# Tuning a minibinder against a CGNR zinc finger protein

The surface covered by the binder combined acidic side chains, small nonpolar patches and an exposed tryptophan. It belonged to a zinc finger CGNR domain-containing protein from Actinomycetes, and the binder was a helical minibinder of 94 residues.

Target sequence: MELVLDFLNTVDVEQHADVLDDPVLWQAWLAERGLEPGDPEHVRAVRDGLRGLVGGAAAPPPPGSDVRVEVVDGMARLVAGKVSGAVLAAVSRLVVLGDWERMKICPADECQWAFFDRSRNRSRTWCSMQVCGNREKARAWRERARLS

Starting binder: SDPKRLFEYLLRRLERIFKFAKFLIKEIFKGKHHHHHKLLEPIEDAAKKLLEEFYRKYEKKRGQLSPEELLEDYLEYKEKMKEIIDILEEILDE

In silico complex, binder last:
Amino acid sequence: MELVLDFLNTVDVEQHADVLDDPVLWQAWLAERGLEPGDPEHVRAVRDGLRGLVGGAAAPPPPGSDVRVEVVDGMARLVAGKVSGAVLAAVSRLVVLGDWERMKICPADECQWAFFDRSRNRSRTWCSMQVCGNREKARAWRERARLS
Amino acid sequence: SDPKRLFEYLLRRLERIFKFAKFLIKEIFKGKHHHHHKLLEPIEDAAKKLLEEFYRKYEKKRGQLSPEELLEDYLEYKEKMKEIIDILEEILDE
Repeated sequence: MELVLDFLNTVDVEQHADVLDDPVLWQAWLAERGLEPGDPEHVRAVRDGLRGLVGGAAAPPPPGSDVRVEVVDGMARLVAGKVSGAVLAAVSRLVVLGDWERMKICPADECQWAFFDRSRNRSRTWCSMQVCGNREKARAWRERARLS
Repeated sequence: SDPKRLFEYLLRRLERIFKFAKFLIKEIFKGKHHHHHKLLEPIEDAAKKLLEEFYRKYEKKRGQLSPEELLEDYLEYKEKMKEIIDILEEILDE
């Protein structure tokens, strides 16, 4: 589920960056997804709360957001124009499908990247660089240094 | 708004997708998918070229890009990189 992952990853601990703190990046992030910002304090509370639920730093439970039910092609859907509502609608779909538990955060203090475990036995990870450890990080750093 | 800062952010996002492609290639190479091994180097090269082309396209147009134009360029390369991810994931599911 790309929207939820992308939202949880608006904070990048490795790069010491947070899209929510940068108006230029935040506007680009919203534009890419066709979403409205809403209240910035609310958005941050939803992100940090959701990250806490999936293994990130402890935070208060995420607050709720308004959604509406639309019926399209005989199917009811939860929809929202604001980012917090759209994300929580996407989370509720993951819960109904039994896939919410596949949403994980890398436990390494210097990483904390959110990923979706797509494996059959729920063991495959996008952030398996942490499983591969410091060797893969050192190799990636050396390759990056040589690209200039 | 600073197009360089937006570019660096978008480049980092694309780099993360490329790193994931490299991880999938490593998993295919380690696994039971021996008949696909000749495809892995061309696939990795294609993914690396997408990243390099995004960088070069930005450098050519530096100072002439709106944030919207830069985002449009990024989305094109992101989609092509995701197609590569889909191929690699399909191989792993065999």

The binder's helix 1 ran from target Asp22 and Leu25 past Trp113 to Ser128, while its helix 3 lay against target Glu2, Ala31 and Glu32. All structures and binding effects here are model predictions, and experiments might show otherwise. Each variant was built on, and compared with, the best design so far, called the baseline.

## The contact face of helix 1

Predicted affinity after Arg13Glu, Glu15Met, Lys26Arg and Leu75Arg stood far below that of the baseline, and the model could not place the variant reliably. Binder Arg13 had formed a salt bridge with target Asp6 and rested on Trp113, while binder Leu75 had lain against target Glu32. The binder's Glu15 and Lys26 had lacked stable contacts. Putting an acid opposite Asp6 was a plausible cause, but the four substitutions could not be separated.

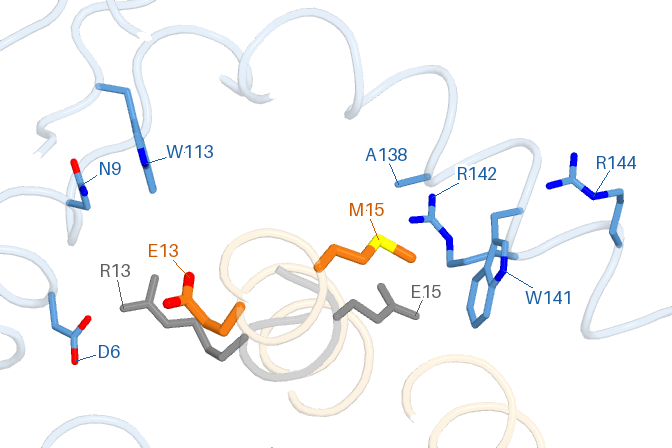
Glu15Met and Arg13Glu near target Asp6, Trp113 and Ala138, with old side chains in gray, new ones in orange and target residues in blue. These views use one predicted model apiece and draw its polar contacts as dashes; the discussion ignores those that don't recur across predictions.

Introducing Arg12Phe sharply lowered the binder's predicted affinity and left its placement uncertain. Arg12 had leaned on target Gln15, with the acidic Asp12 nearby. A rigid, uncharged ring probably suited this polar spot less well than a flexible, positive side chain.

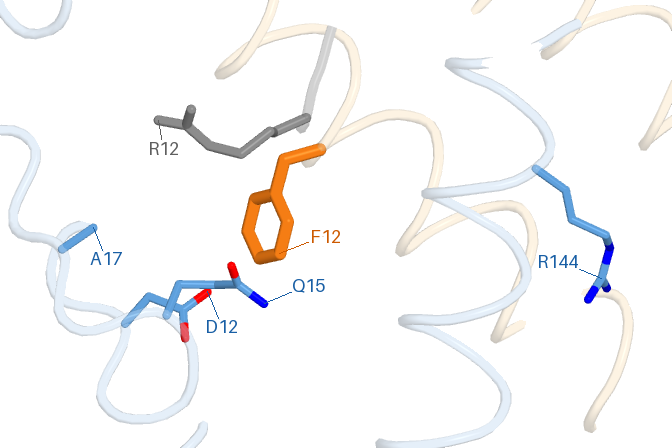
Arg12Phe beside target Asp12, Gln15 and Ala17.

With Phe23Trp, what we saw was tighter predicted binding, and this variant became the baseline. The phenylalanine had touched target Ser128, whereas the tryptophan lay against target Arg124. An indole offers a broad, electron-rich face that suits arginine, which may explain the gain.

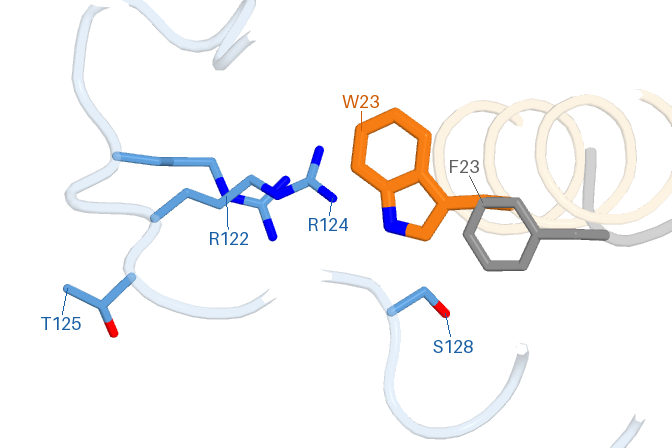
Phe23Trp with target Arg122, Arg124, Thr125 and Ser128.

Per the model, Asp2Met, Arg12Ile, Arg16Lys and Glu27Ala together greatly lowered affinity, and no dependable binding arrangement emerged. Binder Asp2, Arg12 and Arg16 had contacted target Val24, Gln15 and Trp113, respectively, while Glu27 had no lasting partner. Losing Arg12 again fitted the earlier result, although any of the substitutions could have contributed.

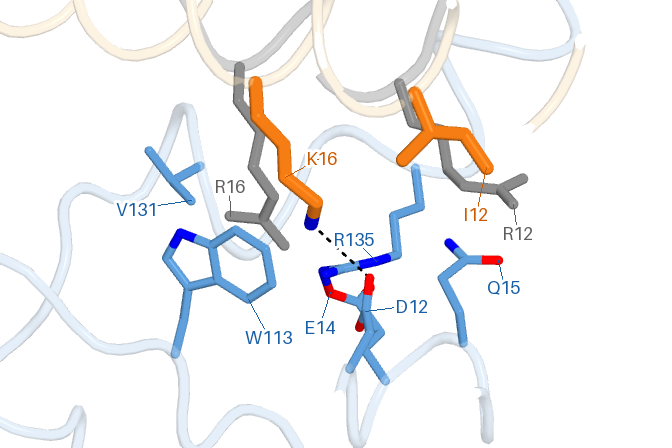
Arg16Lys and Arg12Ile among target Asp12, Glu14, Gln15 and Trp113.

When Tyr9Trp, Glu15Leu, Arg16His and Tyr55Phe went into the binder, predicted affinity fell steeply, and the complex was no longer well defined. Tyr9 had covered target Val19 and Leu25, and Arg16 had rested on target Trp113. Glu15 had grazed target Ala138, and Tyr55, in helix 2, had met target Ala145. A larger ring at position 9 or a shorter, mostly neutral side chain at 16 may have fitted poorly, but neither was tested alone.

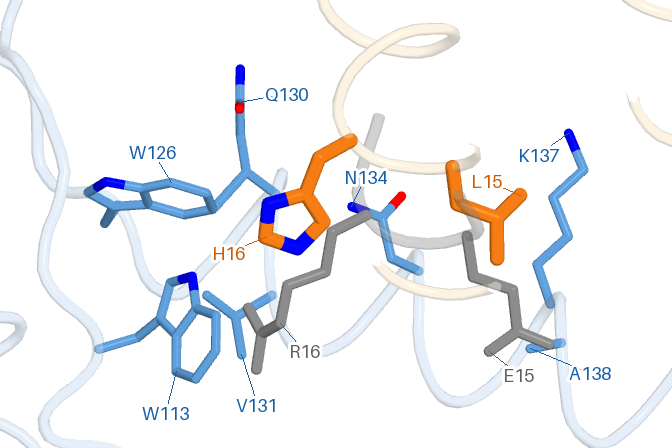
Arg16His and Glu15Leu near target Trp113, Asn134 and Ala138.

## The edges of the interface

Computed affinity after Phe29Lys stood below that of the baseline. Neither side chain, late in helix 1, kept contact with the target, so the interface did not explain the drop. The phenylalanine may have supported the binder's own fold.

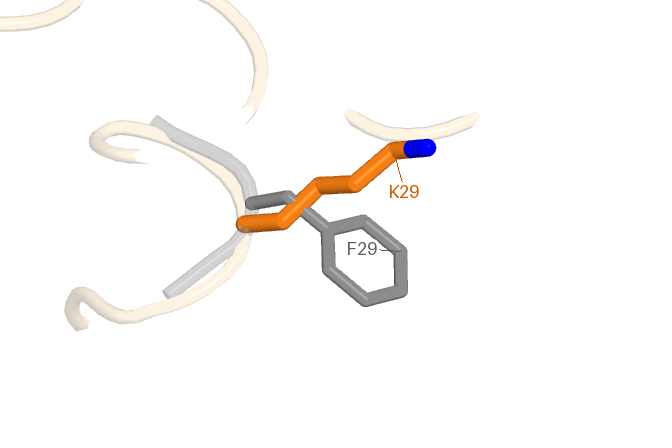
Phe29Lys, with no target residue close enough to be drawn.

Introducing Glu27Tyr lowered predicted affinity by a wide margin, and the model lost confidence in where the binder sat. Glu27 had held no persistent contact, so its role was unclear. Both variants that replaced it fared poorly, hinting that its negative charge was useful near target Arg122.

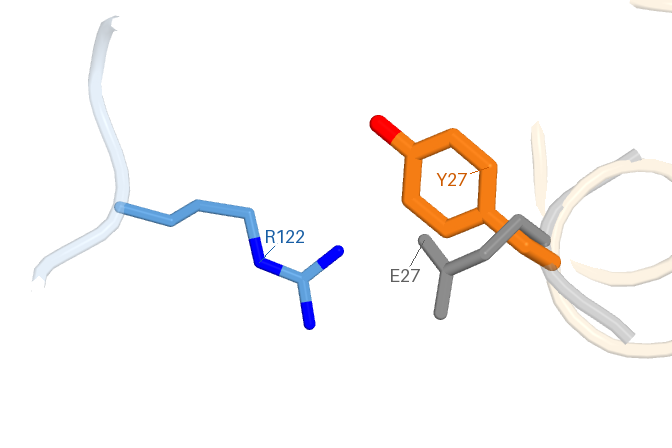
Glu27Tyr near target Arg122, with the variant laid onto the earlier design's pose.

With Leu71Ala, in helix 3, the model gave much looser binding and no trustworthy placement. The leucine had nestled against target Ala31 and Glu32. Alanine's lone methyl group was probably too short to cover that stretch of target helix.

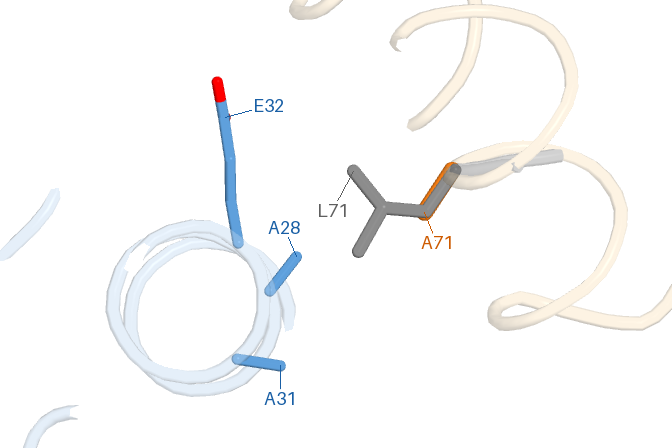
Leu71Ala facing target Ala28, Ala31 and Glu32, with the variant laid onto the earlier design's pose.

## Helix 1 along Trp113 and the neighboring loop

Per the model, Asp2Leu, Tyr9Thr, Arg16Phe and Lys19Met cut affinity severely, leaving the binding geometry unresolved. The substitutions replaced the side chains that had met target Val24 (Asp2), Val19 and Leu25 (Tyr9), Trp113 (Arg16) and, faintly, Asn134 (Lys19). Threonine offers less surface than tyrosine, and phenylalanine lacks arginine's charge. Every variant that altered binder position 9 or 16 did badly, though always alongside other changes.

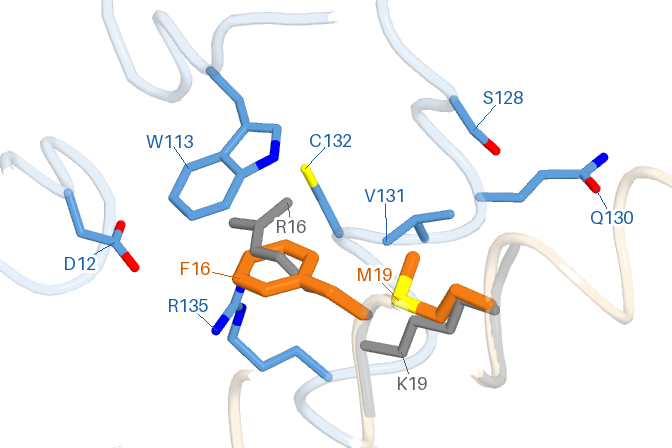
Arg16Phe and Lys19Met near target Asp12, Trp113 and Val131, with the variant laid onto the earlier design's pose.

When Arg13Leu went into the binder, modelled affinity fell sharply, and the variant found no convincing position on the target. Arg13 had paired with target Asp6 despite lying near the like charge of target Arg33. Neither leucine nor the earlier glutamate could form that salt bridge, suggesting that it outweighed the repulsion.

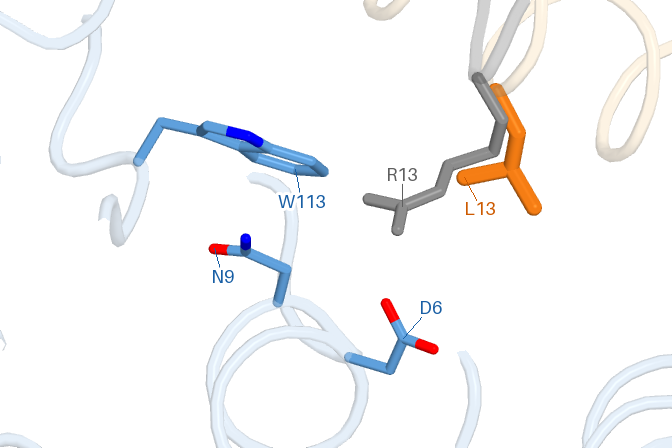
Arg13Leu beside target Asp6, Asn9 and Trp113.

Predicted affinity after Phe20Glu stood far above that of the baseline, and the substitution was carried forward. The phenylalanine had only brushed target Arg118, whereas the glutamate formed a salt bridge with target Arg124. The binder also shifted, bringing its Trp23 against target Arg118 and Ser119. This basic loop apparently suited a negative charge at position 20, and the repositioning may have added to the benefit.

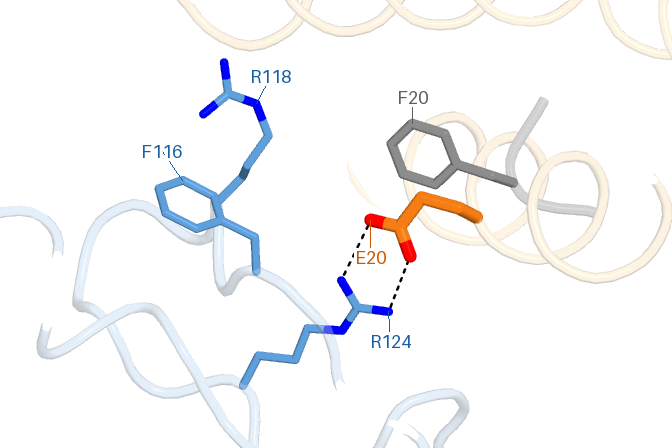
Phe20Glu with target Phe116, Arg118 and Arg124.

## Helices 2 and 3 and the binder's tail

Introducing Tyr74Phe, Glu89Ser, Asp93Asn and Glu94Gln raised predicted affinity, and all four entered the baseline. Position 74 skimmed target Glu32 with either ring. Position 89 gave up its salt bridge and close packing with target Arg118, keeping only a light touch. Position 93 stayed clear of the target, and 94 lost a faint contact with target Arg120.

Elsewhere, binder Glu20 gained a salt bridge with target Arg118, and binder Leu24 settled against the same arginine. Binder Arg13 left target Trp113 and paired with target Glu32. Removing acids near the binder's end may have freed Arg118 for Glu20, but no single substitution could be credited.

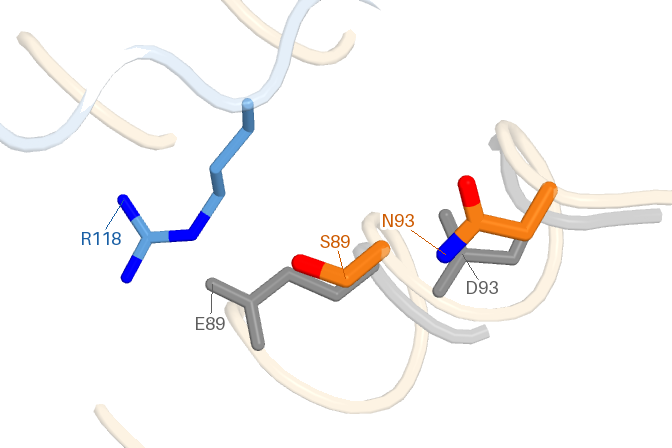
Glu89Ser and Asp93Asn with target Arg118.

With Asp86Glu, predicted binding remained about steady, so the baseline was kept. Neither acid in helix 3 engaged the target. Binder Lys26 newly met target Gln130, and binder Asn93 and Gln94 made backbone hydrogen bonds to target Arg120, without evident benefit.

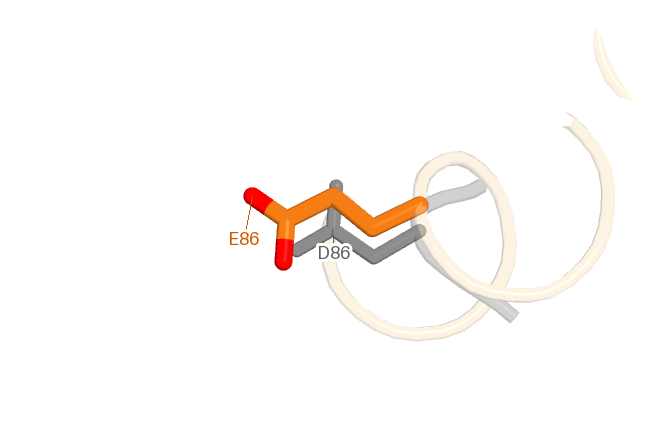
Asp86Glu, with no target residue within drawing range.

Per the model, Ala46Glu left affinity essentially unaltered, and it was not retained. This helix 2 position stayed off the interface with either side chain, which probably explained its tolerance. A new contact between binder Ile85 and target Arg118 made no apparent difference.

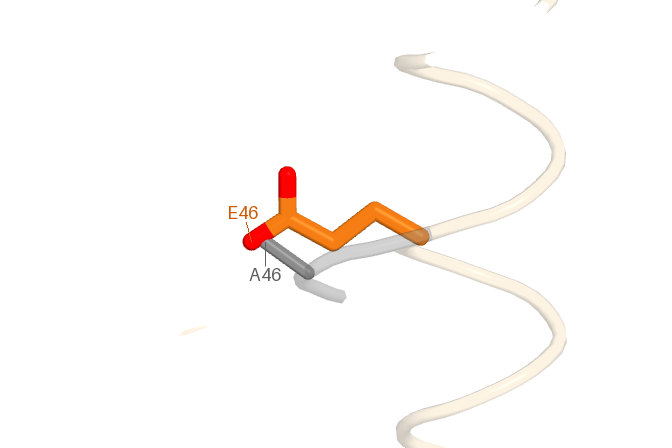
Ala46Glu, with no target residue near enough to show.

When Leu75Ile went into the binder, computed affinity held, and the baseline stayed as it was. Isoleucine lay against target Glu32 just as leucine had, consistent with their similar size and nonpolar character. Binder Leu71 additionally reached target Ala28, while binder Glu79 came near the like charge of target Glu2.

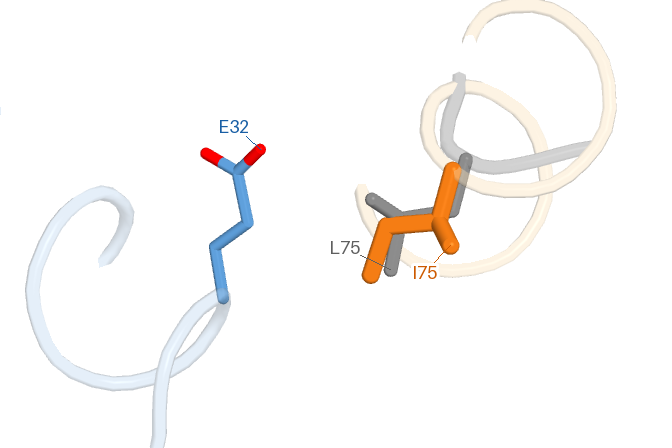
Leu75Ile against target Glu32.

Predicted affinity after Leu92Tyr stood roughly level with that of the baseline, which was retained. The leucine had hardly reached target Arg118, whereas the tyrosine lay along target Ser119 and Arg120 and hydrogen-bonded with the latter. The contacts did not explain why this richer set of interactions brought no gain.

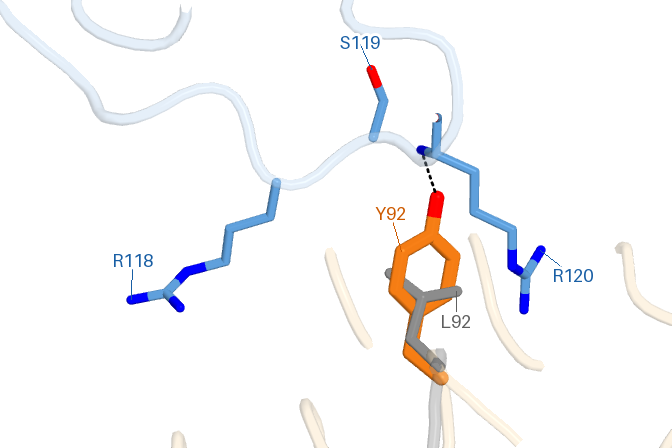
Leu92Tyr beside target Arg118, Ser119 and Arg120.

Introducing Lys82Ile kept predicted affinity about the same, and it was not adopted. Isoleucine preserved the packing against target Glu2 but lost the salt bridge. Possibly in compensation, binder Lys78 paired with target Asp6, Ile85 met target Arg118, and Gln94 made a backbone hydrogen bond to target Arg120.

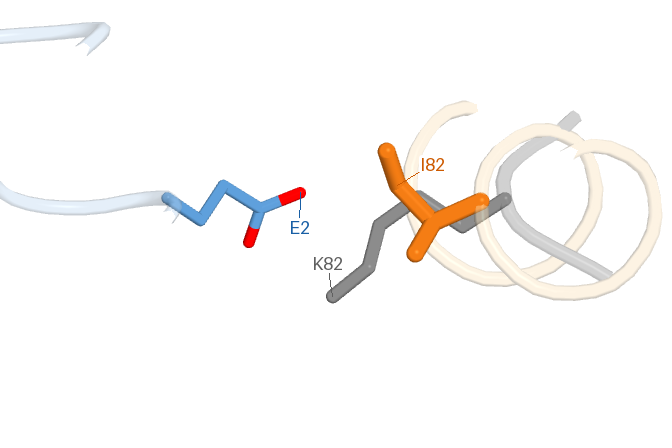
Lys82Ile next to target Glu2.

## The interface as a whole

The best design carried Phe20Glu, Phe23Trp, Tyr74Phe, Glu89Ser, Asp93Asn and Glu94Gln. It was predicted to bind far better than the starting binder, with a confidently modelled interface.

Final binder: SDPKRLFEYLLRRLERIFKEAKWLIKEIFKGKHHHHHKLLEPIEDAAKKLLEEFYRKYEKKRGQLSPEELLEDFLEYKEKMKEIIDILSEILNQ

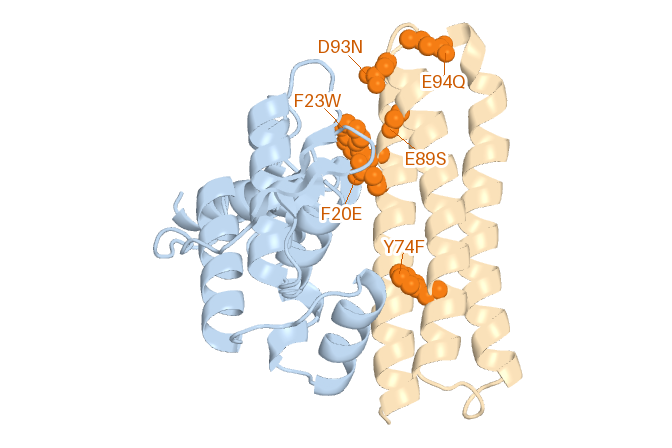
The final complex, with the target in pale blue, the binder in pale orange and side chains that differ from the start as orange spheres.

The predictions favored a helix 1 whose charges complemented the target. That meant arginines at binder positions 12, 13 and 16, facing target Asp6, Asp12, Glu14 and Glu32, although Arg16 was never changed alone. Further along, they favored glutamate at 20 and tryptophan at 23, against the loop bearing target Arg118 and Arg124.

Nonpolar contact came from binder Leu6 and Tyr9 over the target's Val19 and Leu25 patch, and from a leucine-sized side chain at binder position 71 against target Ala31 and Glu32. Binder Arg5 and Lys78 supplied salt bridges that went untested. Position 75 accepted leucine or isoleucine, and position 82 did not require its charge.

The predictions argued against putting nonpolar residues in place of binder Arg12 or Arg13, or shrinking Leu71. They also disfavored tyrosine at 27 and lysine at 29, even though neither position had held a stable contact with the target.